# Mutating a minibinder against an antirestriction protein

The target is an antirestriction protein.

Target sequence: MKQTFGQVFNTHPLLETHFYNMADRVSGGDYKGGSWNDSEPSEGVLYAKLNSPQEKIKATNPAAYVETEVSTDAFSIVVNLYFWSDLSFQLTGELKELAIKRFHALRDWAVNEHPDAGDIYQLTD

Starting minibinder: LMEFLKSYPGKDKRDEKDVEKFIRLLEEEEKETESEEERSLIRSQISTLKEVLEKVRRRIAAQ

Structure prediction before any mutation:
Amino acid sequence: MKQTFGQVFNTHPLLETHFYNMADRVSGGDYKGGSWNDSEPSEGVLYAKLNSPQEKIKATNPAAYVETEVSTDAFSIVVNLYFWSDLSFQLTGELKELAIKRFHALRDWAVNEHPDAGDIYQLTD
Amino acid sequence: LMEFLKSYPGKDKRDEKDVEKFIRLLEEEEKETESEEERSLIRSQISTLKEVLEKVRRRIAAQ
């Protein structure tokens, strides 16, 4: 059974609030809201995709001193990667294992297949 | 996650229940965990969430 973002957030709404906070932090405040929908661009590759009138959003990787404006889809992927990475380091049990699985599947696909792979790689290195 | 929880903005009964539910998740994870290092981490996380819960409860009481 596939666990969508909706299923995870319904079970633990606190994690949904954390996800939106992560989006705000990654953007340095440039994220102005929008709706997030499940996206599966390839089998087993899942991310929450932002539906927003913003075509480009600023994204940051402070540890690497990167700050760049990226497509909204690339921004979505970066937020998802940060979210799962954070959970994988801070949680145990089933949520940790899910976070590890989601992170690696998404990152492997994004850096090899996504049109903005370079930006995604630079922002999540 | 834990850094976000330090500034968690929850202020109503729904938010209180959300925090309580996550605490119960961690309590169940601690019971199933044999590694003392991991159990110690889980206990620290539970302590943080109980502080968050108290903050939420104070905000509810202030309304």
């Amino acid at each position: 059974m596939k666990q969508t973002f909706g299923q995870v957030f319904n079970t633990h709404p606190l994690l949904e609030t954390h996800f939106y906070n992560m989006a705000d932090r990654v953007s340095g405040g440039d994220y102005k809201g929008g709706s997030w929908n499940d996206s599966e661009p390839s089998e087993g590759v899942l991310y929450a995709k932002l539906n927003s009138p913003q075509e480009k959003i600023k994204a940051t990787n402070p540890a690497a001193y990167v700050e760049t404006e990226v497509s909204t889809d690339a921004f979505s992927i970066v937020v998802n990667l940060y979210f799962w990475s954070d959970l994988s380091f801070q949680l145990t049990g089933e949520l940790k294992e899910l976070a590890i699985k989601r992170f690696h599947a998404l990152r492997d696909w994004a850096v090899n297949e996504h049109p903005d792979a370079g930006d995604i790689y630079q922002l999540t290195d | 996650l834990m850094e976000f929880l330090k500034s968690y903005p929850g202020k109503d009964k729904r938010d209180e229940k959300d925090v309580e539910k996550f605490i119960r998740l961690l309590e169940e994870e601690e019971k199933e965990t044999e590694s003392e290092e991991e159990r110690s981490l889980i206990r620290s996380q539970i302590s943080t969430l109980k502080e968050v819960l108290e903050k939420v409860r104070r905000r509810i009481a202030a309304q």

Nothing here has been tested at the bench, so all structures and all changes in binding are computed predictions.

## D18I

D18, in the binder's second helix, rests against the target's P13. This mutation swaps its short, acidic side chain for a branched hydrocarbon.

The mutant underperforms the starting design in silico and is not carried forward. It has no reliably predicted binding position, so there are no new contacts to read. A hydrophobic residue might seem a natural partner for proline, but this spot may be exposed enough to prefer a charged one. Isoleucine's bulk near the backbone could also be awkward.

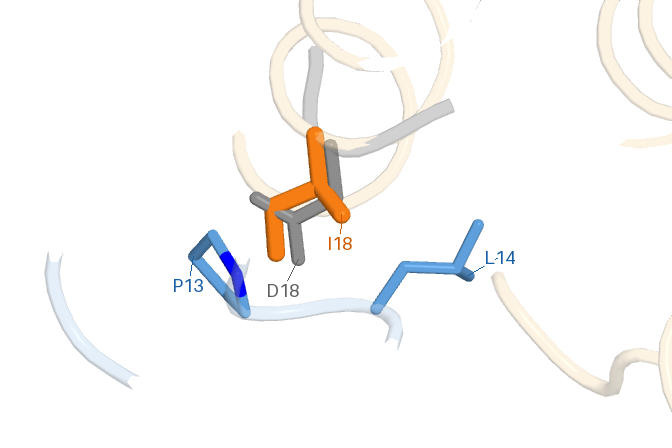
D18I beside target P13 and L14, with the old side chain in gray, the new one in orange and the target's residues in blue. These views use one predicted model apiece and draw its polar contacts as dashes; a bond that most other predictions lack is treated as absent in the text.

## K21F

Also in the second helix, binder K21 lies against target T11 and hydrogen-bonds to its backbone. Phenylalanine puts a nonpolar ring in its place.

This mutant is expected to be a much weaker binder, and the starting sequence remains the working design. How it would sit on the target is unclear. Phenylalanine's side chain cannot donate a hydrogen bond, so the likely cost is the lost link to the T11 backbone.

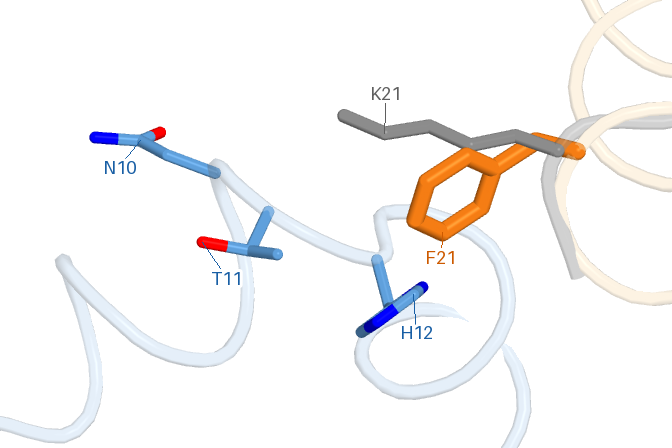
K21F laid onto the earlier design's pose, near target N10, T11 and H12.

## L25E

One helical turn further along, binder L25 packs against H12, which sits in a target loop. Glutamate brings a negative charge to this contact.

In silico, L25E underperforms the working design, so leucine stays. No dependable bound arrangement emerges. Glutamate can pair with histidine in the right geometry, but the result suggests that H12 is better covered by a nonpolar surface. Partly burying a carboxylate also means stripping away its water, which is costly.

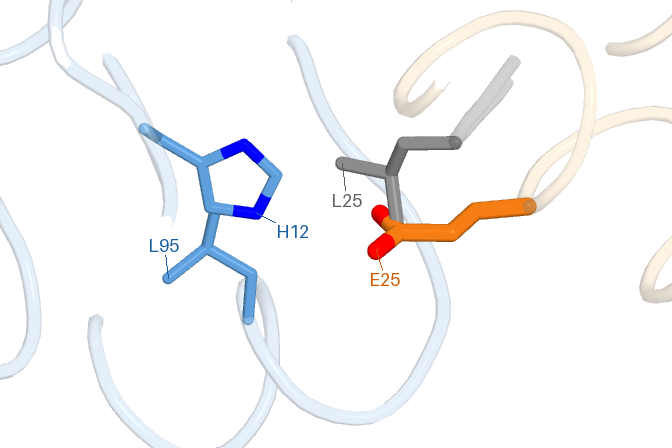
L25E with target H12 and L95.

## M2V

M2, at the start of the binder's first helix, makes a backbone hydrogen bond to target Q90. Valine is shorter and branches at its beta carbon.

The mutant is expected to be a weaker binder and is set aside. Its placement on the target is uncertain, and the old contact does not explain the loss, since valine has the same backbone groups. One possibility is that valine, a poorer helix former than methionine, unsettles this end of the binder.

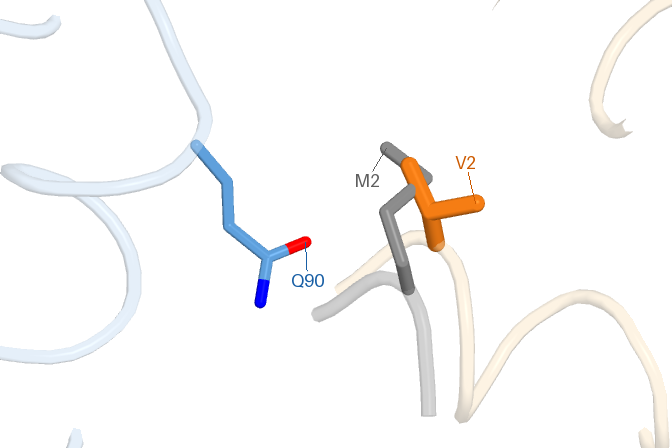
M2V next to target Q90.

## I42L

In the binder's third helix, I42 packs against T92 in a target loop. Leucine has the same size, with its branch one carbon further out.

The two designs perform about equally in silico, and the working design keeps I42. L42 only grazes T92. Since loosening this contact makes little difference, it probably contributes only modestly, though leucine's comfort in a helix could be offsetting a small loss.

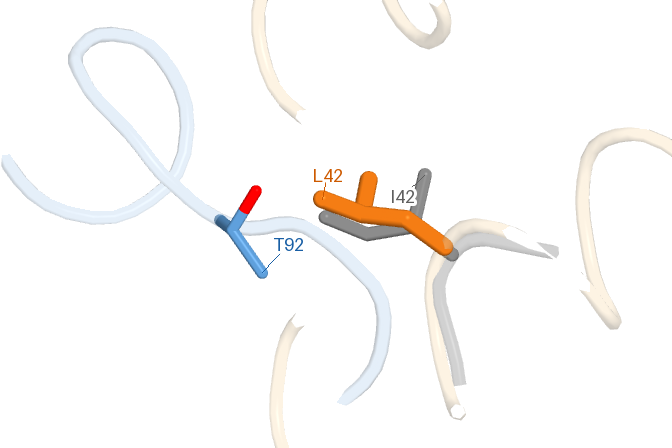
I42L beside target T92.

## F4H

F4, in the binder's first helix, lies across T17, H18 and N21 on a target helix. Histidine keeps a flat ring but makes it smaller and polar.

F4H underperforms by a wide margin in silico and is dropped. The prediction cannot place it on the target with confidence. Although the target residues here are polar, they also offer carbon surfaces to pack against, and a broad nonpolar ring probably covers those better than an imidazole does.

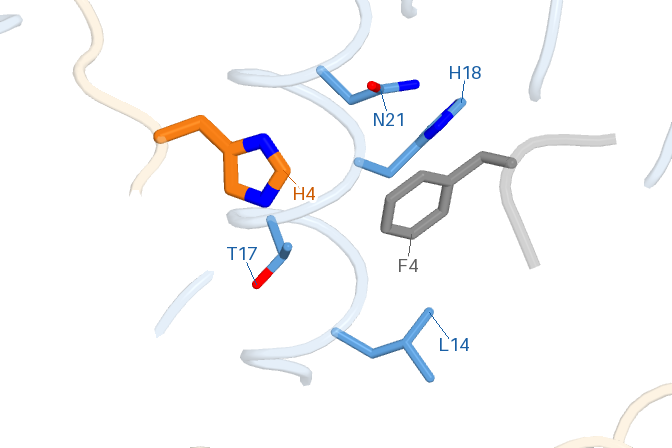
F4H laid onto the earlier design's pose, with target L14, T17, H18 and N21.

## K21L

Leucine now replaces binder K21, the residue that touches target T11 and hydrogen-bonds to its backbone. It is a compact, aliphatic side chain that suits helices.

A much weaker binder is expected, so lysine stays. As with K21F, no trustworthy complex is predicted. Leucine is smaller than phenylalanine, which makes ring bulk an unlikely explanation for both results. Their shared lack of a side-chain hydrogen-bond donor fits better.

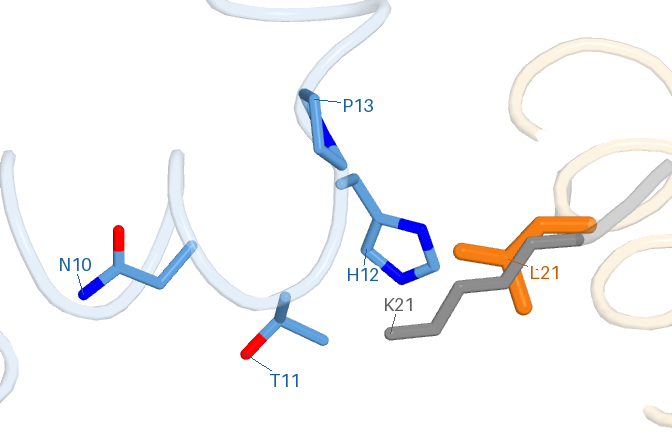
K21L laid onto the earlier design's pose, near target N10, T11, H12 and P13.

## F4M

Here binder F4, with its ring against target T17, H18 and N21, becomes methionine, which is hydrophobic but flexible.

The mutant falls far short of the working design in silico and is not kept. Its bound position is unresolved. Taken with F4H, this suggests that neither a ring nor hydrophobicity is enough alone. Phenylalanine supplies both, in a rigid shape that may fit along the target helix.

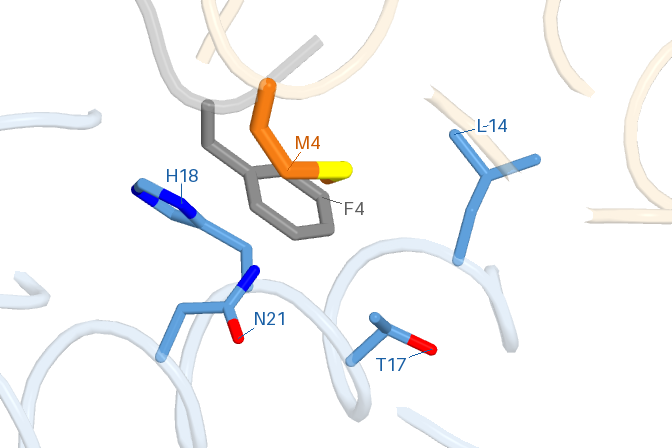
F4M with target L14, T17, H18 and N21.

## F4S

Serine cuts binder F4 back to a small hydroxyl-bearing side chain, removing the ring that meets target T17, H18 and N21.

F4S is expected to be a far weaker binder, and the working design is unchanged. Again the prediction settles on no clear binding position. Serine could in principle hydrogen-bond to these polar residues, but it is probably too short to fill the space. All the substitutions tried here point to F4 as an anchor.

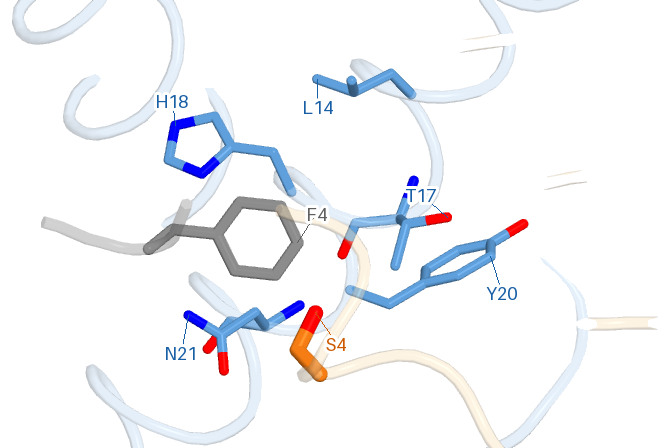
F4S laid onto the earlier design's pose, with target L14, T17, H18, Y20 and N21.

## E3Q

E3, in the binder's first helix, has no consistent contact with the target. Glutamine keeps nearly the same shape and removes the negative charge.

In silico the mutant underperforms heavily, so E3 is retained. There is no reliable model of its complex, and direct contacts do not account for the drop. The charge might attract the target's R25 from a distance, or stabilize the start of the binder's helix, where acidic residues are often favorable. Both ideas are speculative.

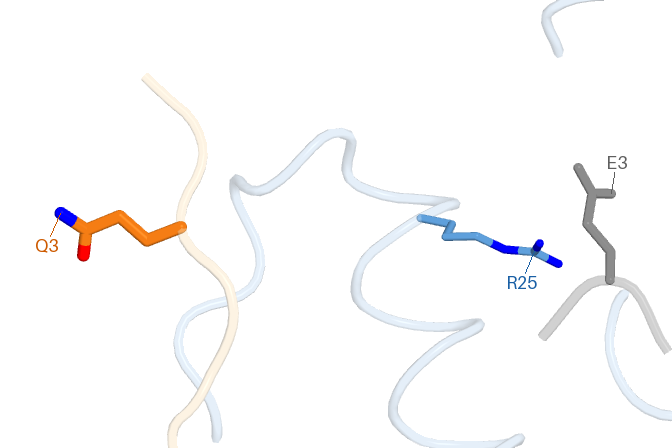
E3Q laid onto the earlier design's pose, with target R25.

## K21H

This mutation puts histidine, a ring with polar nitrogens, in place of binder K21, which packs against target T11 and bonds to its backbone.

Predicted binding is essentially unchanged, and the working design keeps lysine. H21 preserves the hydrogen bond to the T11 backbone while giving up the packing against that residue. Set beside K21F and K21L, this suggests that the hydrogen bond is the valuable part, and that a ring is acceptable if it can supply one.

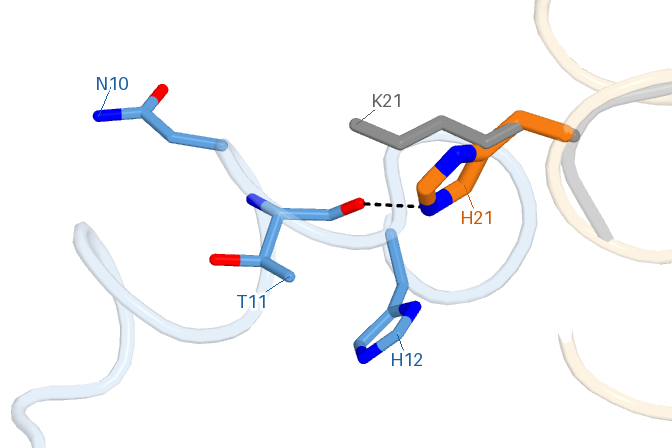
K21H near target N10, T11 and H12.

## K21M

Methionine resembles binder K21 in being long, flexible and unbranched. It lacks the terminal amine with which lysine bonds to the backbone of target T11.

K21M is expected to be a much weaker binder and is discarded. It gives no convincing bound structure. Imitating lysine's shape is apparently not enough: of the residues tried here, only those with a side-chain donor hold up.

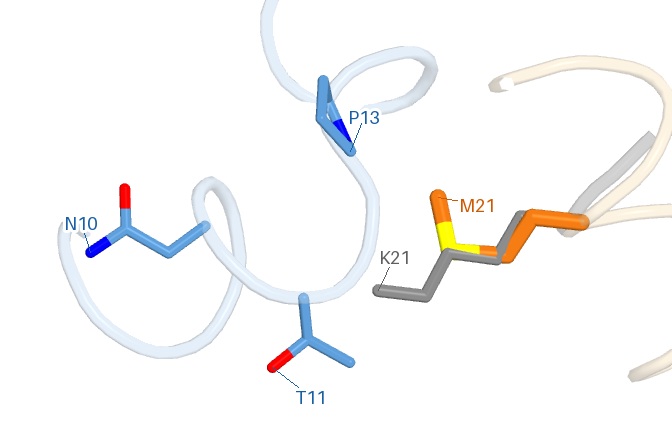
K21M laid onto the earlier design's pose, near target N10, T11 and P13.

## Q45N

Q45, in the binder's third helix, hydrogen-bonds to the backbone of target Q90. Asparagine carries the same amide on a chain one carbon shorter.

The mutant outperforms the starting sequence in silico and becomes the working design. N45 keeps the bond to the Q90 backbone, and the new contacts appear elsewhere. Binder F22 now reaches target L95, while binder E29 hydrogen-bonds to target T92 and binder E38 packs against it. A plausible reading is that the shorter side chain lets the binder settle closer to this part of the target.

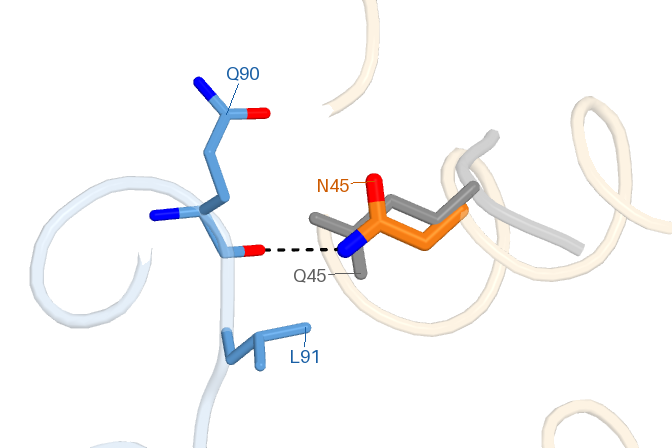
Q45N beside target Q90 and L91.

## L5I

On the Q45N background, binder L5 in the first helix packs against target L14. Isoleucine moves the side-chain branch closer to the backbone.

Compared with the working design, this is expected to be a weaker binder, so L5 stays. I5 still touches L14, but binder E38 loses its contact with target T92. The altered shape may shift how the binder's helices sit, with effects some way from the mutation. Isoleucine's lower helix preference could also contribute.

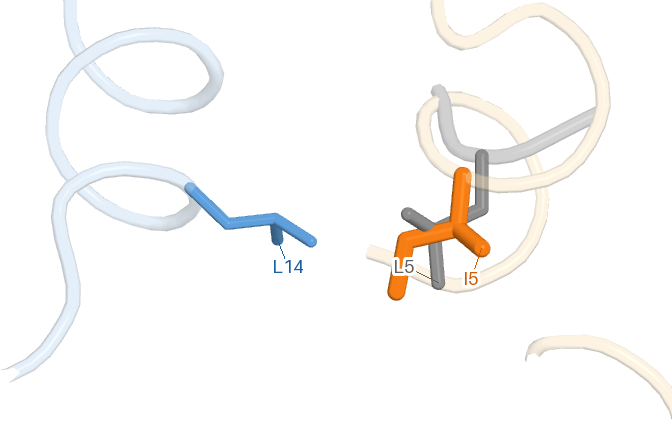
L5I against target L14.

## L25F

Still on the Q45N background, binder L25 packs against target H12. Phenylalanine keeps the position nonpolar and gives it a larger, flat surface.

This mutant strongly outperforms the working design in silico and takes its place. F25 contacts both H12 and L95 on the target. Nearby, binder K21 gains a hydrogen bond to the backbone of target N10 and packs against target P13. The ring seems to bridge the H12 loop and the helix carrying L95, a span that leucine did not cover. This agrees with the L25E result in suggesting a preference for nonpolar packing.

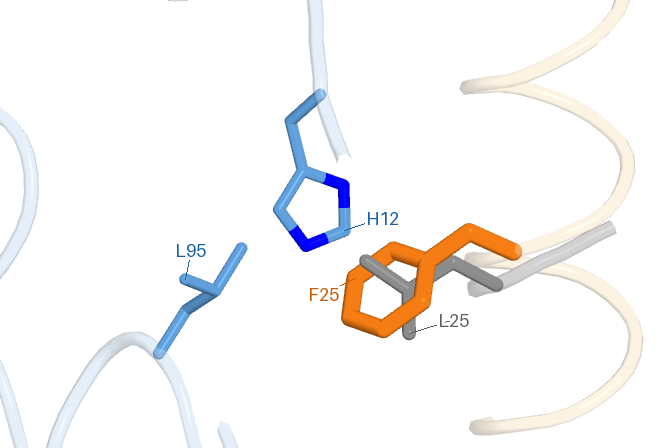
L25F with target H12 and L95.

## F22Y

In the L25F+Q45N working design, F22 projects from the binder's second helix into a cluster of target residues: H12, L14, L15, L91 and L95. Tyrosine adds a hydroxyl to the tip of the ring.

The mutant is expected to be a far weaker binder and is not adopted. Y22 keeps H12 and L14 but loses L15, L91 and L95. Binder D18 and V19 now touch target L14, while binder K21 comes away from target P13. The leucine-lined pocket probably has neither room nor a polar partner for the hydroxyl, so the ring is displaced and the helix shifts with it.

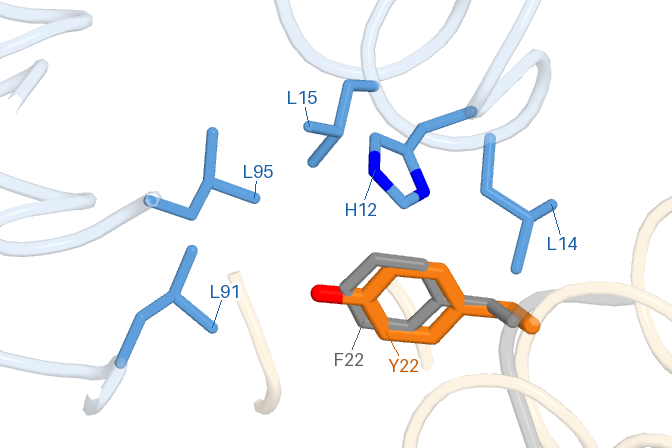
F22Y with target H12, L14, L15, L91 and L95.

## What the predictions favor

The best design overall is L25F+Q45N. It is expected to be a much stronger binder than the starting design, and its interface is predicted with confidence.

Final sequence: LMEFLKSYPGKDKRDEKDVEKFIRFLEEEEKETESEEERSLIRSNISTLKEVLEKVRRRIAAQ

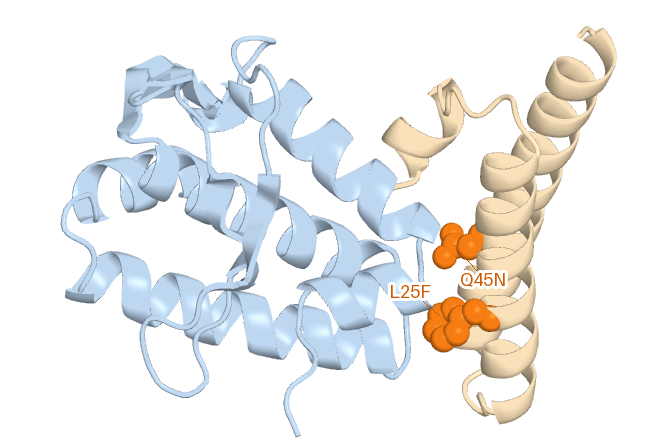
The final complex, with the target in pale blue, the binder in pale orange and the side chains that differ from the start as orange spheres.

The predictions favor phenylalanine at the main packing positions. Binder F22 fills the target's leucine-rich pocket, F25 spans target H12 and L95, and F4 covers target T17, H18 and N21. Binder L5 and Y8 add packing against target L14. Binder L1, which was not varied, nestles among target L15, H18, L87, Q90 and L91 and makes a backbone hydrogen bond to target D86.

Around that core, the models favor polar side chains that reach the target's backbone. Binder position 21 needs a donor for target T11, either lysine or, as tested on the starting design, histidine. At binder position 45, asparagine is preferred to glutamine for the bond to target Q90. Binder E29, E38 and L41 meet target T92, and position 42 tolerates isoleucine or leucine.

The changes to avoid, going by these predictions, are a hydroxyl on binder F22, an acid at position 25, a nonpolar residue at 21, and a smaller or more flexible replacement for F4. Beta-branched substitutions at binder positions 2, 5 and 18 are also disfavored. So is neutralizing binder E3, even though it has no lasting contact with the target.